Designing a minibinder against a Dyella phosphotransferase

A phenylalanine sits on a strand of this target, a phosphotransferase from Dyella, in a site that also takes in a helix and several loops. A 63-residue minibinder meets it with four strands. All structures and binding outcomes here are computer predictions, not laboratory measurements.

Target sequence: MLALPQQIEAKQLYALIPHQGPMMLLDRVEAWDGAKIVCSATSHLDEHNPLKVNGRLSYIHVIEYGAQAAAIHLAINAVDTKTPMVGHKKLAPVATAYLAVTRNFSFEEGYLDAHPDTRLMLTSEVVLVGPRIYQYRVNGTINGKTVAEGTISLVTDDIED

Starting binder: MKRYKLELLKTEKFKKDGNIYTGKTYYYESDGKDNYYFIVYSYNDDKVYVYESDDKDDSPYNL

Here is the predicted structure of the unmutated complex.
């Protein structure tokens, strides 16, 4: 069985989660396995980032970046369990995952857009797997310094038309 | 450097007039003041609405 590559351009993965256009916050997957995903982004440097308020992008928004990384991790693990010979079938289990709960999530006072020429690094690691809930430990760093971190819970549902 | 605890008070996914939305309400306390962040994403037109308030009931979409 062939696995997906370790480094993946994120635009190829947004077909598996519902965010489109400017809410495609992540640039690429840098590495992943069954327990963890590392993503990177430069969208914090985009002057048209849709999460900006009064021209600034608060560290609060790392939680959304980390949640998208976790959602991509769920989607990748669903796809990677399928063989290439049946790859014409639609992916089944995760049409969307949404952020429902936070635990011990904290952020530093400051702004992502204040760091020119940087990559925002997101690590999302599975803490708990339940029937319709997944807990991830999220860490966001810029220049090697953590600017936000904590535990989030994603709830899965199927959005079929 | 100050560090704040972020709480997600509400997440709601809903349909309205054929459109699909996700709404989130975040809260944190800063210097004795309450801060609420309302983030609503419209999947149909890829637009995000971000609002700040000191009142938990100021949600623009009744989320």
């Amino acid at each position: 069985m062939l696995a997906l590559p370790q480094q993946i351009e994120a635009k190829q993965l947004y077909a598996l989660i519902p965010h489109q256009g400017p809410m495609m916050l992540l640039d690429r997957v840098e590495a992943w396995d069954g327990a963890k995903i590392v993503c990177s982004a430069t969208s914090h440097l985009d002057e048209h980032n849709p999460l900006k308020v009064n021209g600034r992008l608060s560290y609060i928004h790392v939680i959304e970046y980390g949640a998208q990384a976790a959602a991509i991790h769920l989607a990748i693990n669903a796809v990677d369990t399928k063989t290439p010979m049946v790859g014409h079938k639609k992916l089944a289990p995760v049409a969307t995952a949404y952020l429902a709960v936070t635990r011990n999530f904290s952020f530093e006072e400051g702004y992502l857009d204040a760091h020119p020429d940087t990559r925002l690094m997101l690590t999302s690691e599975v803490v708990l797997v339940g029937p319709r809930i997944y807990q991830y430990r999220v860490n966001g760093t810029i220049n090697g310094k953590t600017v936000a971190e904590g535990t989030i819970s994603l709830v899965t549902d199927d959005i079929e038309d | 450097m100050k560090r704040y605890k972020l709480e997600l008070l509400k997440t709601e996914k809903f349909k309205k007039d054929g459109n699909i939305y996700t709404g989130k309400t975040y809260y944190y306390e800063s210097d004795g003041k309450d801060n609420y962040y309302f983030i609503v994403y419209s999947y149909n037109d890829d637009k995000v609405y971000v609002y700040e308030s000191d009142d938990k009931d100021d949600s623009p979409y009744n989320l």

Every edit is to the binder. Each mutant is made from, and compared with, the best design so far, called the reference.

1. Is Tyr37 to Leu likely to harm binding? Result: no, it is predicted to help, and the mutant becomes the reference. On the third strand, leucine keeps tyrosine's contacts with the target's helical Ile60 and His61. Binder Ile39 gains target Leu51, while binder Tyr41 loses target Met23. A smaller aliphatic side chain may let the sheet settle better against the helix.

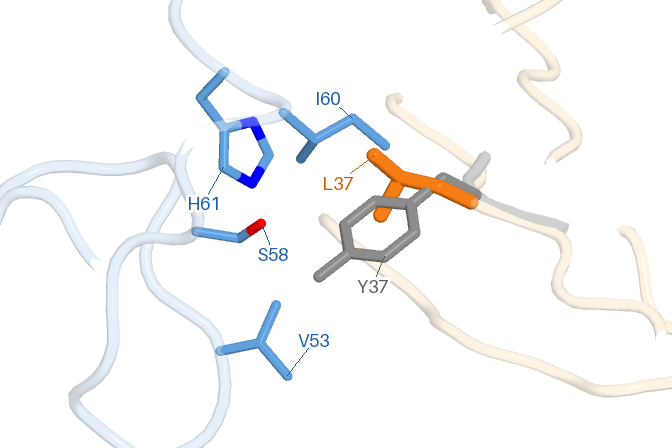
Tyr37 to Leu near target Val53, Ser58, Ile60 and His61, with the old side chain gray, the new one orange and target residues blue. Here and below, any dashes link polar atoms that lie close in one sampled model; a bond that most other predictions lack is treated as absent in the text.

2. Do Tyr4 to Arg and Val48 to Met favour binding or disfavour it? Result: they are predicted to disfavour it, so the reference stays. On the first strand, arginine keeps the backbone bond to target Phe107 and trades a hydrogen bond with target Glu109 for a salt bridge. On the fourth, methionine keeps target Pro50 but swaps Met23 for Leu51, and binder Leu37 loses target Ile60. Disturbed packing may outweigh the new charge pair.

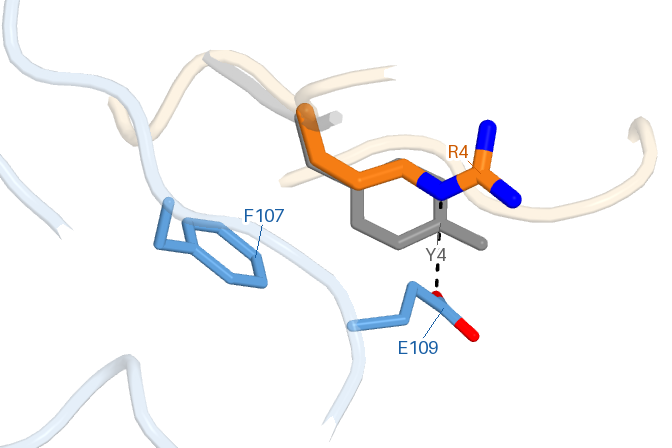
Tyr4 to Arg beside target Phe107 and Glu109.

3. Would Tyr43 to Ser and Tyr51 to Lys tighten or loosen the grip on the target? Result: tighten it, by prediction, and both carry forward. Loop position 43 only grazes the target, at His19 before and Pro18 and Gln20 after; position 51 has no lasting contact either way. Binder Tyr41 gains target His19 and Met23, and binder Asp46 gains Pro22, though binder Lys24 loses target Leu99. Shedding bulk may let the loops approach, but neither edit is isolated.

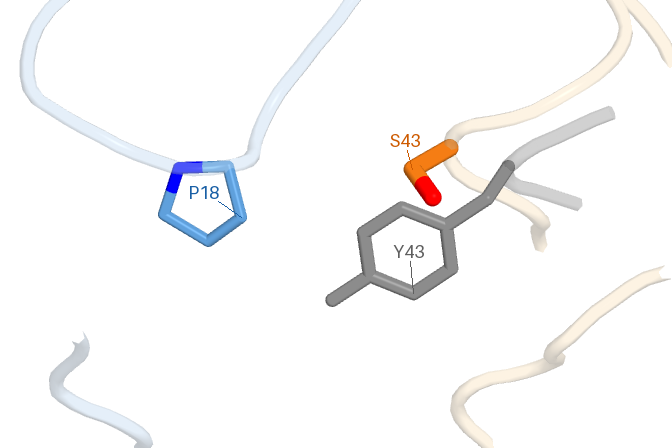
Tyr43 to Ser near target Pro18, with the old binder laid onto the new pose.

4. Is the mutant with Met1 to Gln, Glu7 to Arg and Tyr28 to Ile an improvement or a regression? Result: a predicted regression, and it is dropped. Glutamine gives up most of methionine's contact with target Glu108, position 7 still only skims target Thr102, and isoleucine keeps target Ile60 and Phe107. Other contacts shift both ways, with binder Arg3, Asp46 and Glu52 losing some packing. No single cause stands out.

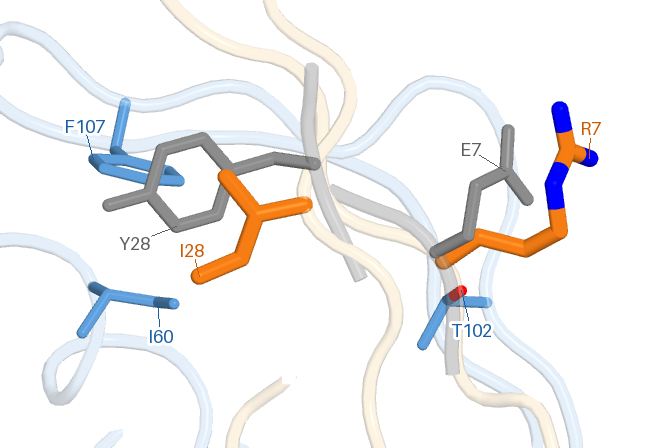
Tyr28 to Ile and Glu7 to Arg with target Ile60, Thr102 and Phe107.

5. Are Asp46 to Gly, Asn62 to Pro and Leu63 to His likely to harm binding? Result: no, they are likely neutral, and the reference stays. Glycine loses most of aspartate's packing on target Pro22, while binder Tyr41 gains a hydrogen bond to the backbone of target Gln20. The binder's last two residues have no consistent target contact before or after.

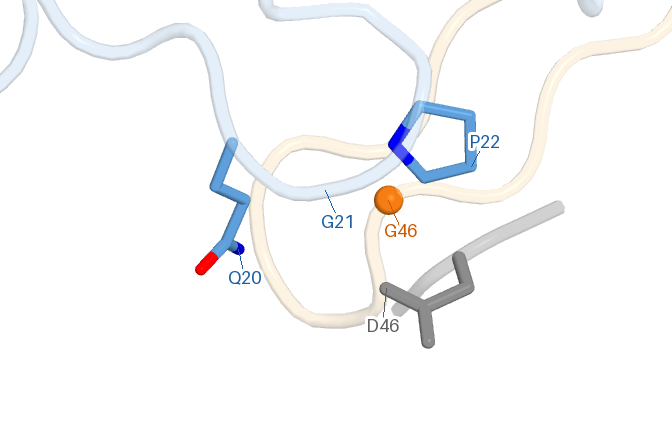
Asp46 to Gly beside target Gln20, Gly21 and Pro22.

6. Do Arg3 to Lys, Lys5 to Arg and Val48 to Ala favour binding or disfavour it? Result: the prediction is that they disfavour it, and none is kept. Lys3 still touches target Glu108 but loses arginine's hydrogen bond to Ser106 and salt bridges with Glu108 and Glu149. Arg5 adds a hydrogen bond to target Asn104. The shorter Ala48 keeps target Pro50 but loses Met23. Either the polar or the hydrophobic loss could be responsible.

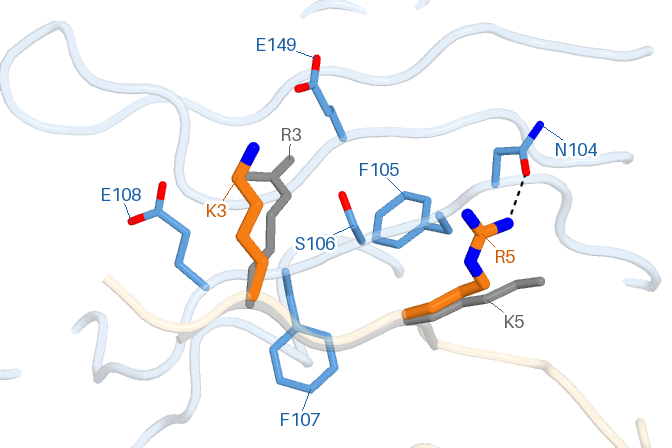
Arg3 to Lys and Lys5 to Arg along target Asn104 to Glu108, with Glu149.

7. Would Lys24 to Arg and Asp46 to Ser tighten or loosen the grip? Result: neither, in the model, so the reference holds. On the second strand, arginine preserves the salt bridge with target Glu64 and adds packing on Leu99. Serine only brushes target Pro22 and its neighbours. Either positive side chain appears to suit the glutamate.

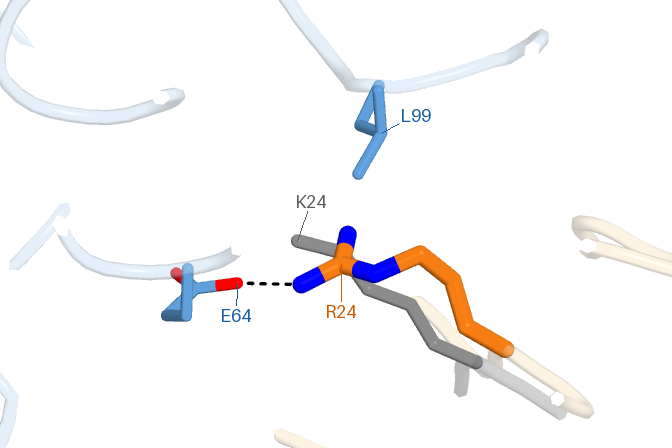
Lys24 to Arg with target Glu64 and Leu99.

8. For binding, is Leu37 to Phe an improvement or a regression? Result: a computed regression, so leucine stays. Phenylalanine meets the same target residues, Ile60 and His61, so the contacts alone do not explain it. Since tyrosine also trails leucine, an aromatic ring probably fits this spot less well.

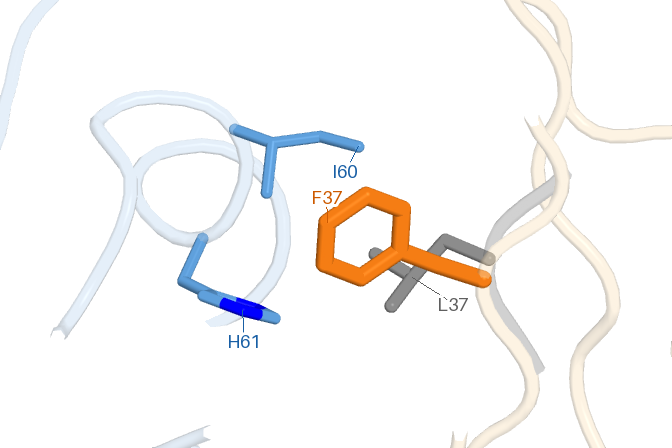
Leu37 to Phe against target Ile60 and His61.

9. Are Leu6 to Met, Tyr26 to Glu and Val50 to Thr likely to harm binding? Result: yes, the predicted harm is large, and the mutant is discarded. The model cannot place it reliably, so its contacts are unknown. In the reference, Leu6 lies against target Ile60, Ile63, Phe105 and Phe107, Tyr26 against Ile63, and Val50 against Leu51 and Val53. Putting a negative charge beside this hydrophobic patch, near target Glu64, is a plausible but unproven cause.

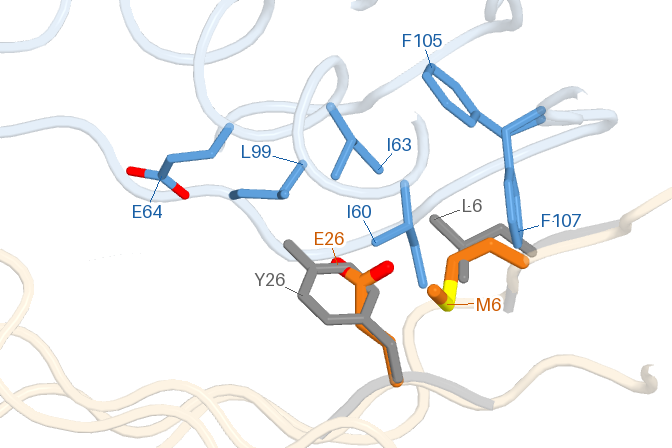
Leu6 to Met and Tyr26 to Glu, laid onto the earlier pose, near target Ile60, Ile63, Glu64, Leu99, Phe105 and Phe107.

10. Does Glu52 to Leu favour binding or disfavour it? Result: neither, the prediction suggests, and glutamate stays. On the fourth strand, glutamate rests on target Val53, whereas leucine hardly reaches it. A greasier side chain seems to offer little without closer packing.

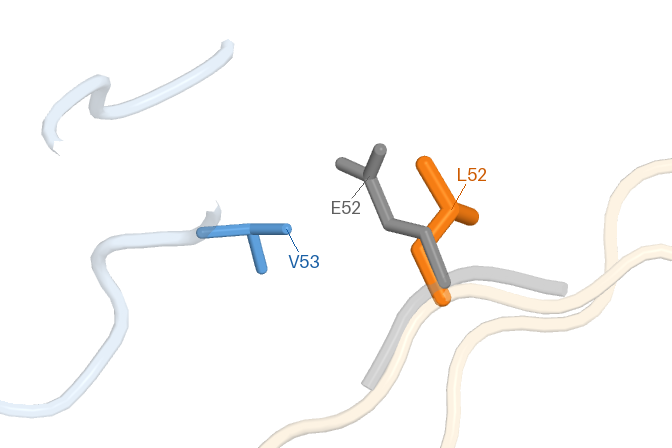
Glu52 to Leu beside target Val53.

11. Would Met1 to Ser, Leu6 to Val and Val50 to Thr tighten or loosen the grip? Result: they are expected to tighten it, and this mutant becomes the reference. Serine replaces packing on target Glu108 with a hydrogen bond. Valine, well suited to strands, keeps leucine's hydrophobic partners and its backbone bond to target Phe105. Threonine retains target Leu51 and Val53 while its hydroxyl can account for a new bond to the backbone of target Pro50. Credit cannot be divided, but threonine alone is unlikely to explain mutant 9.

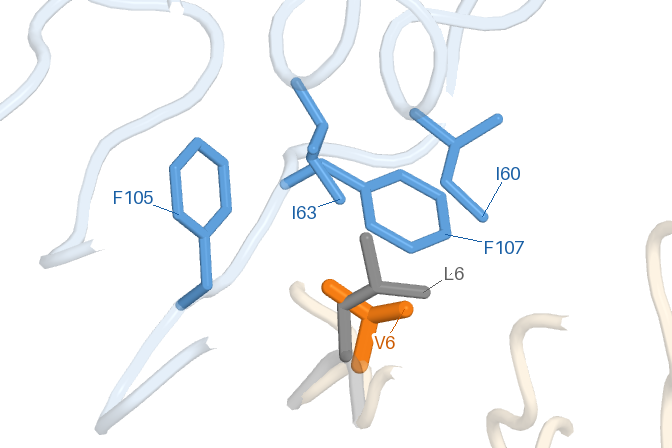
Leu6 to Val among target Ile60, Ile63, Phe105 and Phe107.

12. Is the mutant with Lys5 to Asn and Thr11 to Val an improvement or a regression? Result: neither; it is predicted to perform on par and is not adopted. Position 5 only skirts the target strand in either form. Valine, lacking a hydroxyl, loses the hydrogen bond to the backbone of target Leu99, while binder Lys13 gains target Tyr98. That bond appears dispensable.

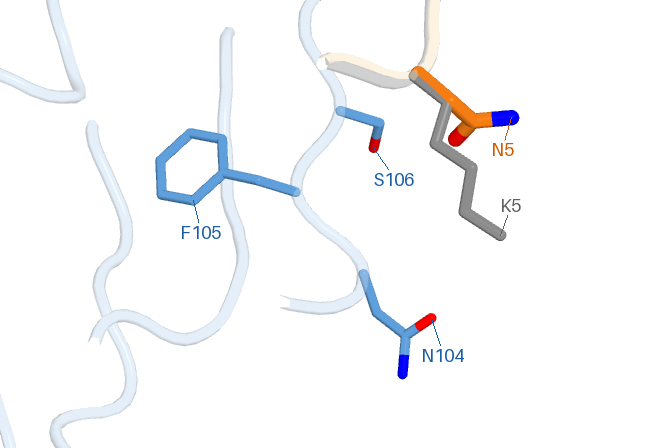
Lys5 to Asn near target Asn104, Phe105 and Ser106.

13. Are Arg3 to Lys, Lys5 to Asn and Thr11 to Val likely to harm binding? Result: no, likely neutral, leaving the reference unchanged. This is mutant 12 plus Lys3, which again gives up the bonds to target Ser106, Glu108 and Glu149. Their loss costs little here, perhaps because water competes for such polar groups. Suspicion in mutant 6 therefore shifts toward Ala48, though Arg5 is not excluded.

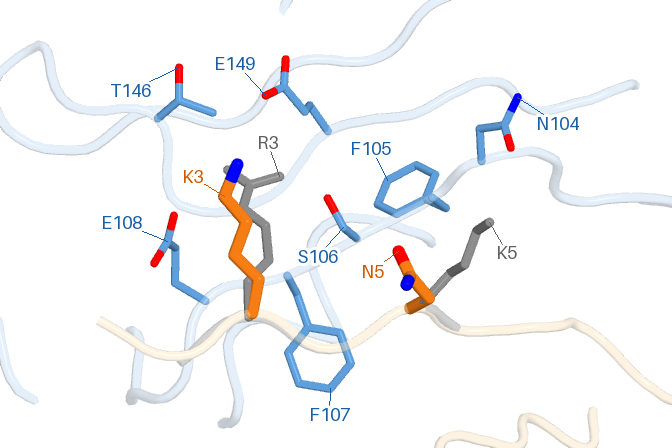
Arg3 to Lys and Lys5 to Asn near target Asn104 to Glu108, Thr146 and Glu149.

14. Does Asp46 to Gly by itself favour binding or disfavour it? Result: neither, as modelled, so aspartate remains. Packing on target Pro22 fades, and binder Tyr41 switches its hydrogen bond from target His19 to the backbone of Gln20. As mutants 5 and 7 suggest, this loop position tolerates small residues.

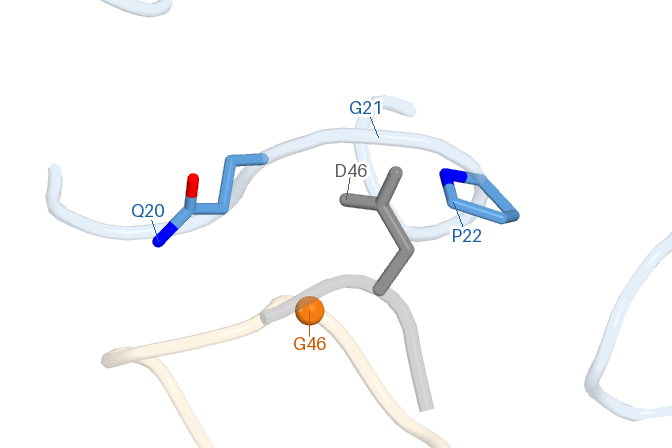
Asp46 to Gly next to target Gln20, Gly21 and Pro22.

15. Would Lys2 to His, Tyr28 to Phe and Thr50 to Trp tighten or loosen the grip? Result: loosen it greatly, by prediction, and all are dropped. Histidine keeps the backbone bond to target Glu109 but not the packing, and phenylalanine keeps target Ile60 and Phe107. Tryptophan loses target Pro50 and Leu51, retaining only Val53, while binder Asp46 and Glu52 also lose contacts. Its bulk may pry the fourth strand away, though it is not tested alone.

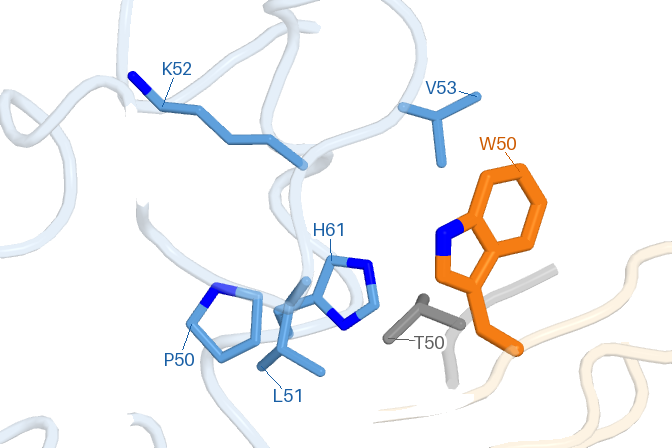
Thr50 to Trp near target Pro50, Leu51, Lys52, Val53 and His61.

16. Is the mutant with Tyr4 to Glu, Leu37 to Pro and Asp46 to Leu an improvement or a regression? Result: a large predicted regression, and the reference stands. No dependable bound structure emerges. Glutamate could repel target Glu109, tyrosine's former partner. Proline lacks a backbone NH and could disrupt the strand facing target Ile60 and His61. Leucine's effect beside target Pro22 is unknown.

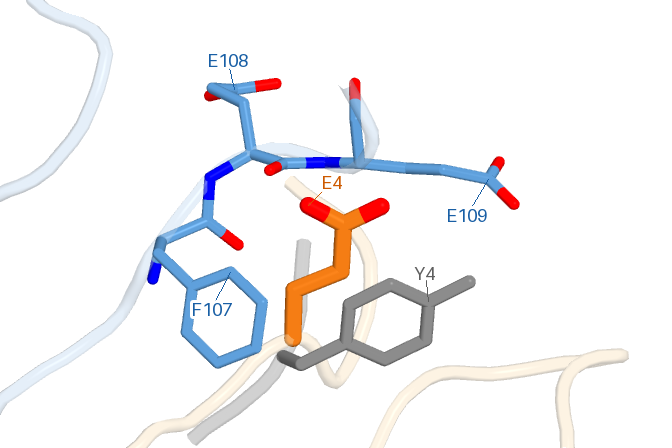
Tyr4 to Glu, laid onto the earlier pose, near target Phe107, Glu108 and Glu109.

The best design is mutant 11, which carries Ser1, Val6, Leu37, Ser43, Thr50 and Lys51. It is predicted to bind far better than the start, with a confidently modelled interface.

Final binder: SKRYKVELLKTEKFKKDGNIYTGKTYYYESDGKDNYLFIVYSSNDDKVYTKESDDKDDSPYNL

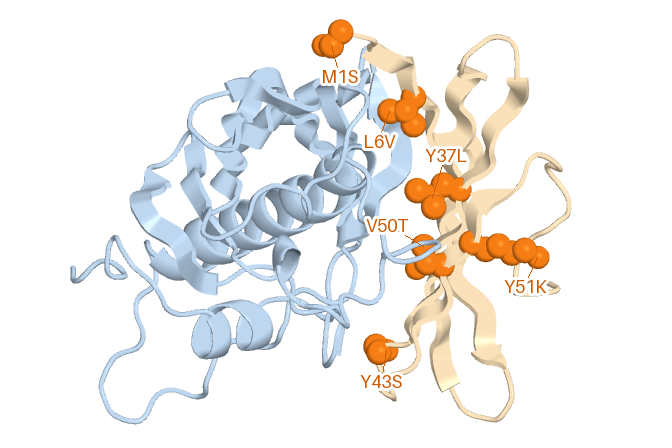
The final complex, with the target pale blue, the binder pale orange and side chains that differ from the start as orange spheres.

The predictions favour a binder whose first strand and preceding loop pair with the target backbone, through binder positions 2, 4 and 6 to target Glu109, Phe107 and Phe105, with Leu8 against target Leu99 to Thr102. The hydrophobic patch around target Ile60, Ile63 and Phe107 is covered by binder Val6, Tyr4, Tyr26 and Tyr28, with leucine preferred to an aromatic at 37. The target's loops appear to suit compact side chains: binder Val48 on Met23 and Pro50, Thr50 beside Pro50, Leu51 and Val53, and Ser43 near Gln20. A positive residue at binder position 24 complements target Glu64, while positions 3, 5, 11, 46 and 52 show some freedom.

The predictions argue against phenylalanine or tyrosine at binder position 37. With less certainty, because these edits come in groups, they also warn against proline there, glutamate at 4 or 26, tryptophan at 50, and replacing Val48 with a longer or shorter side chain.